Nanobody variants against a carboxymuconolactone decarboxylase-like protein

The target is a carboxymuconolactone decarboxylase-like domain-containing protein from Actinomycetes, or possibly one domain of it.

Target sequence: MTSRRPMSATTSEGCQMNGTNDGEATPPPTVSRRDRGIAAYARIFALPEQEVPAAFAELVGPEFAEEALQAAGGAGWWHPALTARDRSIAIITALACQGVADKRLRTHVRLGMRHGLDQDALTALAALLAGYIGYPRASITMETIKDEYAHTDRTEP

Starting nanobody, numbered sequentially along the chain: QWQLVESGGGLVQAGGSLRLSCTASGFTFRDYSMGWYRQTAGNEREWVAFILSDGTTIYADSVKGRFTISRDNAKNTVYLQMNSLKPEDTAVYYCAAYTPKPGDSYGSRTYWGQGTPVTVSS

The two are predicted to dock like this:
Amino acid sequence: MTSRRPMSATTSEGCQMNGTNDGEATPPPTVSRRDRGIAAYARIFALPEQEVPAAFAELVGPEFAEEALQAAGGAGWWHPALTARDRSIAIITALACQGVADKRLRTHVRLGMRHGLDQDALTALAALLAGYIGYPRASITMETIKDEYAHTDRTEP
Amino acid sequence: QWQLVESGGGLVQAGGSLRLSCTASGFTFRDYSMGWYRQTAGNEREWVAFILSDGTTIYADSVKGRFTISRDNAKNTVYLQMNSLKPEDTAVYYCAAYTPKPGDSYGSRTYWGQGTPVTVSS
């Protein structure tokens, strides 16, 4: 018998097929810092939590992935004073300030839409940012916002 | 309401190729990360390949260079092109879709297809 058994400590097995924990979810107090980071990246990648460490390591190598998982388990991602919507605004802003225009920006625009940033809100964000980062960078952000709405079967969140 | 329907499985000789398809309905396909898993008898499902909503692809080591995942958002379809097949690739292959949980919840929700069997004979 050479079959590998899971050795992870994170076991939230049980029956699924219910959505009773929406709207107030912070992770249970017994969830490790690393497990919280896995949960954050599961959202970013839209992958199951159990697959995130291996998938992330394939993308960026195991050392960088582990550091990122530990960091994402910390207060920045999990402090209850910020909503998921607030975090998306902050992350999109940070990417826009750095001139990021690739898959990273698209991912966070799309995630922001799921967190309640409709097209009007994202347009207002880009307009606000133009006064602080200049129109060339803000225009890149606005182009990405338009592209995501044009390519989405949904017309809003 | 949502549905994932796999096709393209079958019997093939070692060294051969198959293309699996999975067509989605009942949800906004392009918002989802998609994946292929496989399962042999008596074992847990293991991931094979993912394609994220932004088009990024990720492969398990055992299939790198041989399998290619792709998506066609206009057809709501994800594909797994399997080349240079080996008897070890014999399994039931499952399509999966992933999305963040609604609201402020973290994590993702998984939706599964019914599976399509692939047999690779030597």

The structures and effects on binding described here are computed predictions, presumably sensible estimates, and none has been measured.

Q: The starting binder's Tyr98 rests against target Ala46, Leu47 and Pro48, and its Tyr106 against target Ala39 and Trp78. Both are in the CDR3 loop. What does Y98T/Y106W do?

A: The mutant ranks higher and becomes the current lead. Thr98 keeps the same neighbors, while Trp106 meets target Ala40, Trp77, Trp78 and Arg87. Binder Ser33 also gains a hydrogen bond to the backbone of target Ala46. The larger tryptophan ring may cover the target's aromatic patch better, though the two mutations cannot be credited separately.

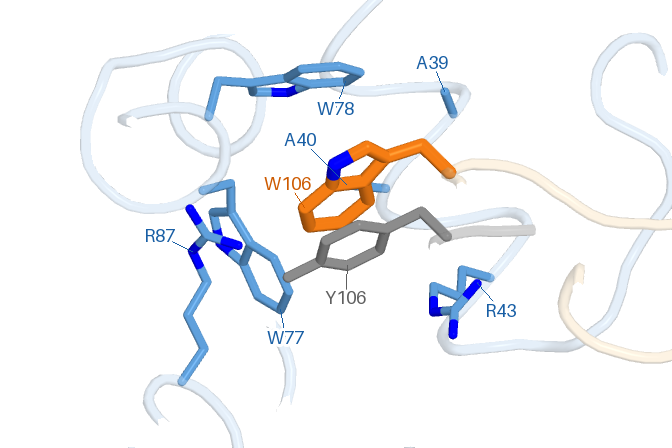
Y106W near target Trp77, Trp78 and Arg87, with the old side chain gray, the new one orange and target residues blue. Throughout, dashed lines are the polar contacts of just the one model drawn; the discussion ignores those that don't recur across predictions.

Q: In CDR2, Phe50 lies against target Leu47, Pro48 and Glu51, and Ser53 hydrogen-bonds to target Arg110 through both backbone and side chain. How does F50K/S53T fare?

A: It ranks far lower, with no reliable placement on the target. Trading an aromatic ring for a charge beside target Leu47 is a plausible cause, but the extra methyl group of Thr53 could also contribute.

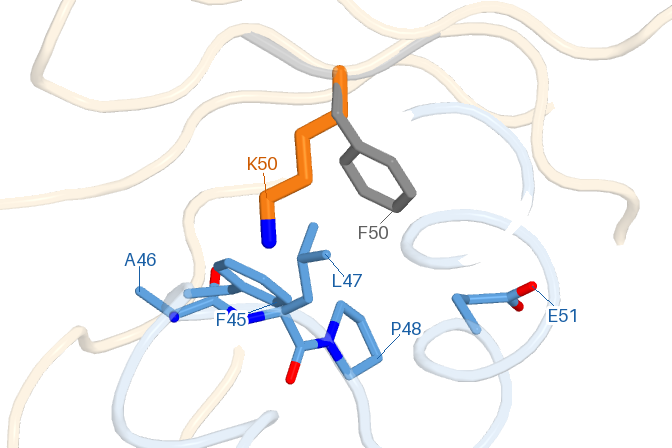
F50K overlaid on the lead's pose, near target Leu47, Pro48 and Glu51.

Q: Pro100 of CDR3 nestles among target Arg43, Ala46, Leu111 and Arg114, and its backbone hydrogen-bonds to that last arginine. What happens with P100E?

A: This mutant ranks far below the current lead, and its binding mode is uncertain. Although glutamate could pair with the arginines, the site probably favors proline's compact, nonpolar ring and the restraint it puts on the loop.

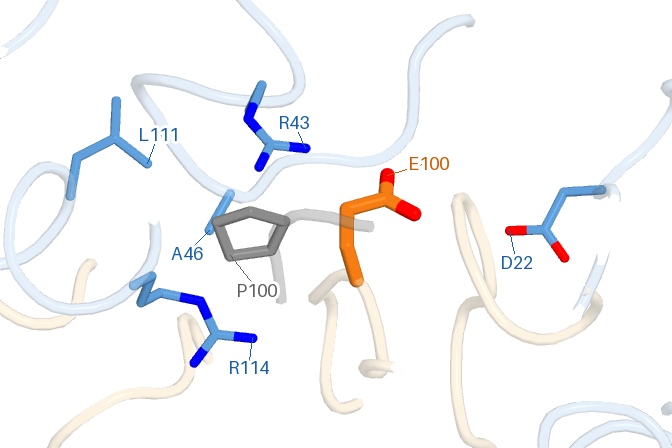
P100E overlaid on the lead's pose, among target Arg43, Leu111 and Arg114.

Q: Binder Thr98 touches target Ala46, Leu47 and Pro48. What is the effect of T98R?

A: The ranking is much lower, and no convincing complex emerges. A long, charged arginine is probably hard to accommodate against this nonpolar stretch, which accepts either threonine or tyrosine.

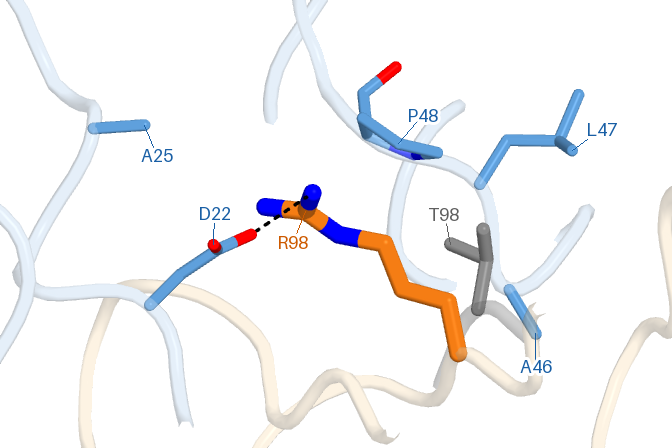
T98R beside target Ala46, Leu47 and Pro48.

Q: The backbone of Ser105, in CDR3, forms a hydrogen bond with target Arg43. Where does S105K land?

A: It lands far lower, without a dependable pose. Lysine could in principle keep a backbone bond, so the trouble may be its length or the positive charge it brings near target Arg43.

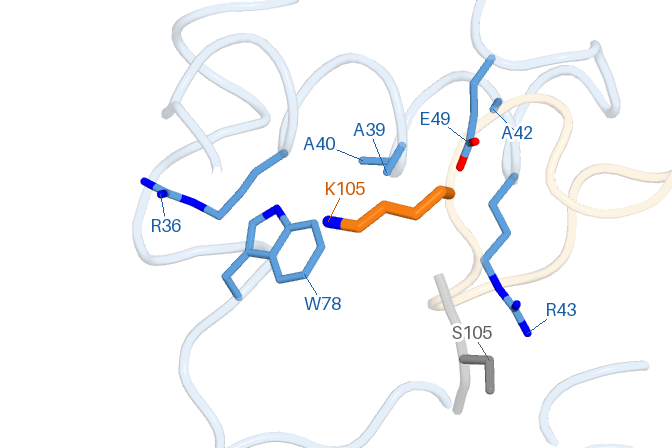
S105K overlaid on the lead's pose, near target Arg36, Ala39 and Arg43.

Q: Ser108 in CDR3 contacts target Ala42 and hydrogen-bonds to the backbone of target Leu47. How does S108I compare?

A: It ranks higher and is carried forward, making the current lead Y98T/Y106W/S108I. Ile108 gives up the hydrogen bond and fits against target Ala42, Leu47 and Pro48, a nonpolar patch that likely suits it better than serine. The binder also shifts: its Thr98 trades packing against target Ala46 and Leu47 for a hydrogen bond to the Ala46 backbone, and its Gly103 gains a backbone hydrogen bond with target Arg114.

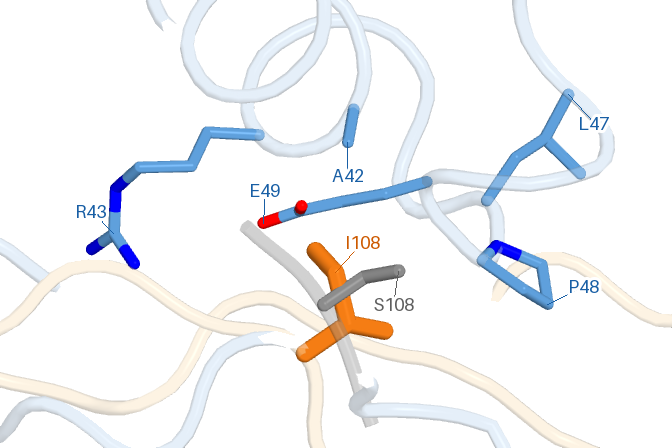
S108I beside target Ala42, Leu47 and Pro48.

Q: Thr110, near the end of CDR3, only grazes target Gly19. What comes of T110V?

A: The mutant ranks much lower and cannot be placed with confidence. So faint a contact does not explain the drop. Valine has nearly the same shape but no hydroxyl, so threonine's particular mix of shape and polarity may help support the loop itself.

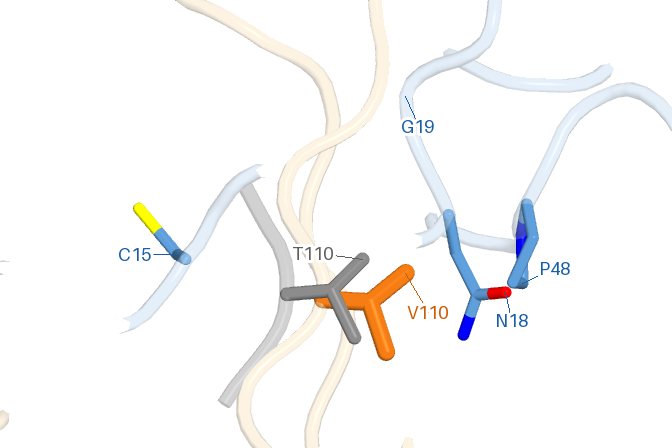
T110V overlaid on the lead's pose, near target Asn18, Gly19 and Pro48.

Q: In the current lead, binder Pro100 sits against target Arg43, Ala46 and Leu111. What about P100W?

A: This one ranks lower. Trp100 keeps target Arg43 and Leu111 and reaches Arg114, but leaves Ala46. The binder moves, losing the hydrogen bonds from its Thr98 to the target Ala46 backbone and from its Lys101 backbone to target Arg43. The bulky ring seems to fit only by displacing neighbors that proline keeps in position.

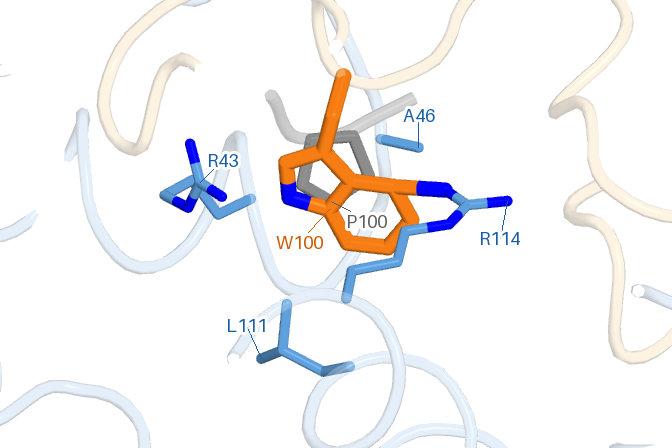
P100W among target Arg43, Ala46, Leu111 and Arg114.

Q: Leu52 of CDR2 leans on target Phe45 and Leu47, while binder Trp106 now touches target Pro27, Ala39 and Trp78. How does L52I/W106Y rank?

A: It ranks below the current lead. Ile52 retains only target Phe45, and Tyr106 only target Trp78. As the pose shifts, binder Trp47 and Phe50 also lose contact with target Ala55. Both new side chains appear to cover less nonpolar surface, and either mutation or both could be responsible.

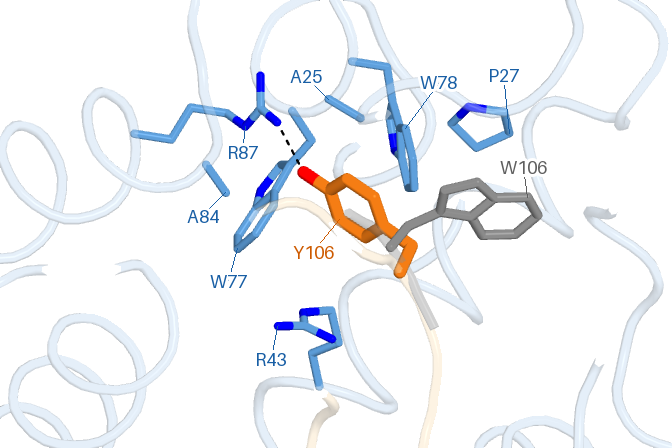
W106Y near target Pro27, Trp77 and Trp78.

Q: Phe27 in CDR1 brushes target Thr155, and Tyr59 in CDR2 has a similarly light contact with target Glu58. What does F27L/Y59H change?

A: The ranking is about level, and the current lead stays. Leu27 has no lasting contact with the target, and His59 still just reaches target Glu58. The pose moves, but both positions lie at the fringe of the interface, which may be why these mutations are tolerated.

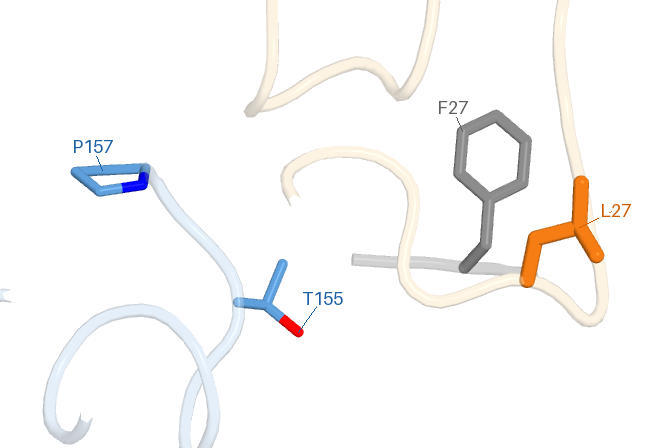
F27L near target Thr155 and Pro157.

Q: Asp31 of CDR1 rests on target Arg110 and Thr152, close to the like charges of target Glu148 and Glu156. Its neighbor Tyr32 skims target Arg114 and Pro157. How does D31S/Y32F do?

A: It ranks lower. Ser31 makes only glancing contact with target Arg110 and Glu156, and Phe32 with Glu156, while binder Trp47 and Phe50 part from target Ala55. Any relief from charge repulsion may be outweighed by the packing lost at position 31, although removing the tyrosine hydroxyl could matter too.

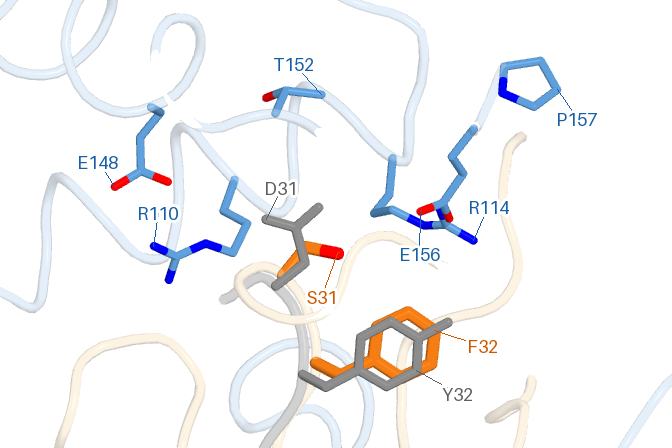
D31S/Y32F near target Arg110, Arg114, Thr152 and Glu156.

Q: Binder Gly103 and target Arg114 share a hydrogen bond between their backbones. What follows from G103R?

A: A far lower ranking follows, with no trustworthy binding mode. Glycine allows backbone angles that other residues find difficult, and CDR3 may need that freedom here. Arginine also adds bulk and a positive charge next to target Arg114.

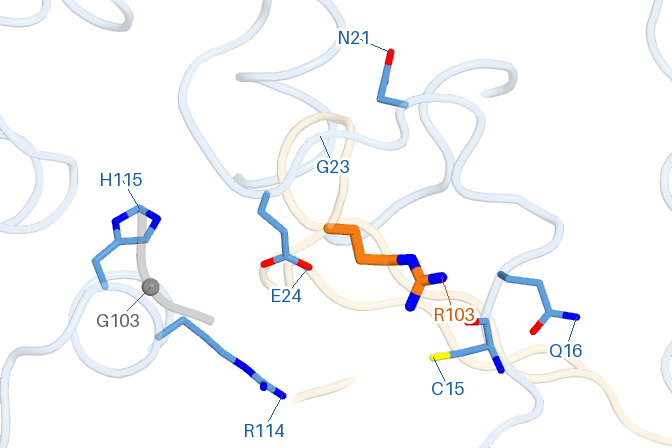
G103R overlaid on the lead's pose, near target Glu24, Arg114 and His115.

Q: Ile58 of CDR2 lies along target Ala55, Glu58 and Leu59, and binder Thr110 has its faint contact with target Gly19. Where does I58Y/T110V stand?

A: It ranks far lower, and its position on the target is unresolved. Tyrosine might crowd the target helix, but T110V alone already produces a large drop, so this mutant says little about position 58.

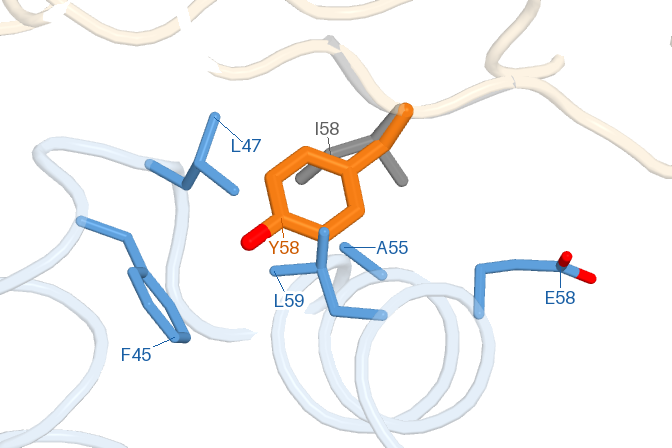
I58Y overlaid on the lead's pose, beside target Ala55, Glu58 and Leu59.

Q: T110S keeps the hydroxyl of binder Thr110, the residue just within reach of target Gly19, and removes its methyl group. What is the result?

A: This mutant also ranks much lower. Ser110 makes no consistent target contact, and the binder shifts so that its Arg30 loses target His151 and its Thr56 loses the hydrogen bond to target Lys103. Since neither valine nor serine can stand in, both the hydroxyl and the branched shape of threonine probably matter, perhaps by setting the conformation of CDR3.

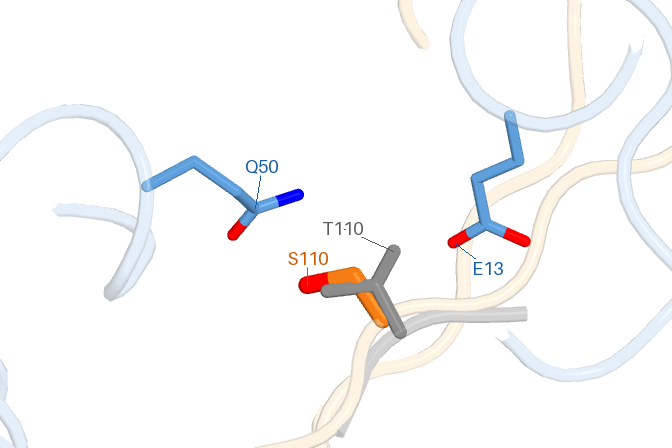
T110S with the lead overlaid on the mutant's pose, near target Glu13 and Gln50.

Q: In CDR3, Thr99 presses against target Arg114 and hydrogen-bonds to it, whereas Tyr111 has no regular partner on the target. How does T99I/Y111M turn out?

A: Its rank falls far below that of the current lead, and no credible pose is found. Isoleucine has no side-chain hydroxyl to offer target Arg114, which is a likely cost. Replacing Tyr111 could also disturb the base of the loop.

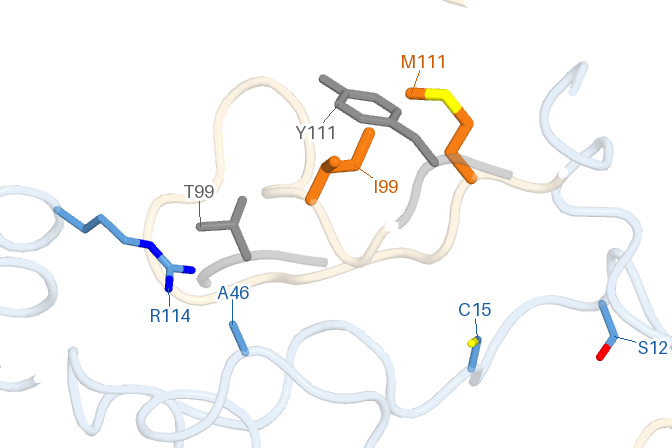
T99I/Y111M near target Cys15, Ala46 and Arg114.

Q: Thr56 of CDR2 makes a hydrogen bond to target Lys103. What does T56Y do?

A: It ranks far lower, leaving the arrangement of the complex in doubt. Tyrosine also has a hydroxyl, but carries it much farther from the backbone, so it probably cannot make the same bond without pushing the loop away.

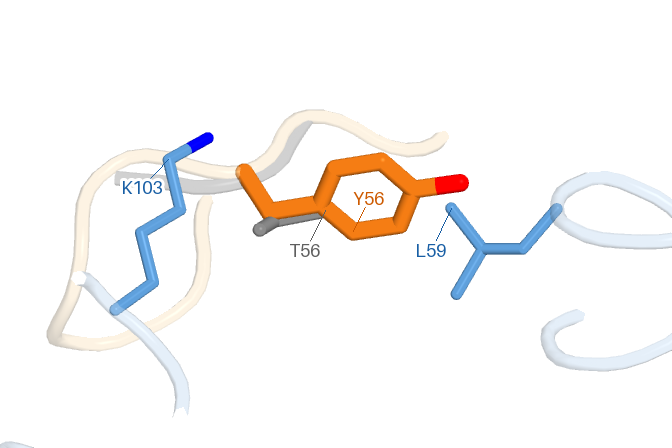
T56Y overlaid on the lead's pose, beside target Leu59 and Lys103.

The best design overall is Y98T/Y106W/S108I. It ranks far higher than the starting nanobody, and its interface is predicted with moderate confidence.

Final sequence: QWQLVESGGGLVQAGGSLRLSCTASGFTFRDYSMGWYRQTAGNEREWVAFILSDGTTIYADSVKGRFTISRDNAKNTVYLQMNSLKPEDTAVYYCAATTPKPGDSWGIRTYWGQGTPVTVSS

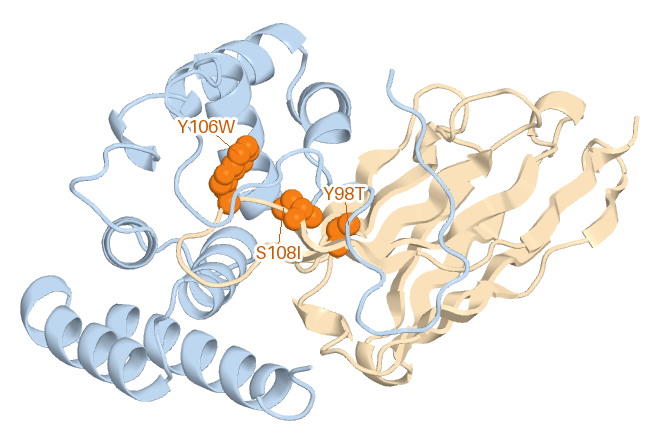
The whole final complex, with the target pale blue, the binder pale orange and the side chains of Y98T/Y106W/S108I as orange spheres.

The predictions favor a binder whose CDR3 fits closely against the target's nonpolar patches: isoleucine at position 108 against target Ala42, Leu47 and Pro48, and a compact proline at 100 against target Arg43, Ala46 and Leu111. Threonine at 98 beside target Pro48 and tryptophan at 106 beside target Trp78 are favored as a pair. Binder Trp47, Phe50, Leu52 and Ile58 extend the nonpolar contact along the target from Phe45 to Leu59.

Around that core, the favored designs keep small polar side chains, with binder Asp31 and Ser53 at target Arg110, binder Thr56 at target Lys103 and binder Thr99 at target Arg114, although only Thr56 is tested on its own. They also keep binder Gly103 and Thr110, probably for the shape of the loop, while fringe positions 27 and 59 appear more forgiving. The predictions argue against arginine at binder positions 98 and 103, lysine at 105, glutamate at 100, large rings at 56 and 100, and even conservative replacements of Thr110.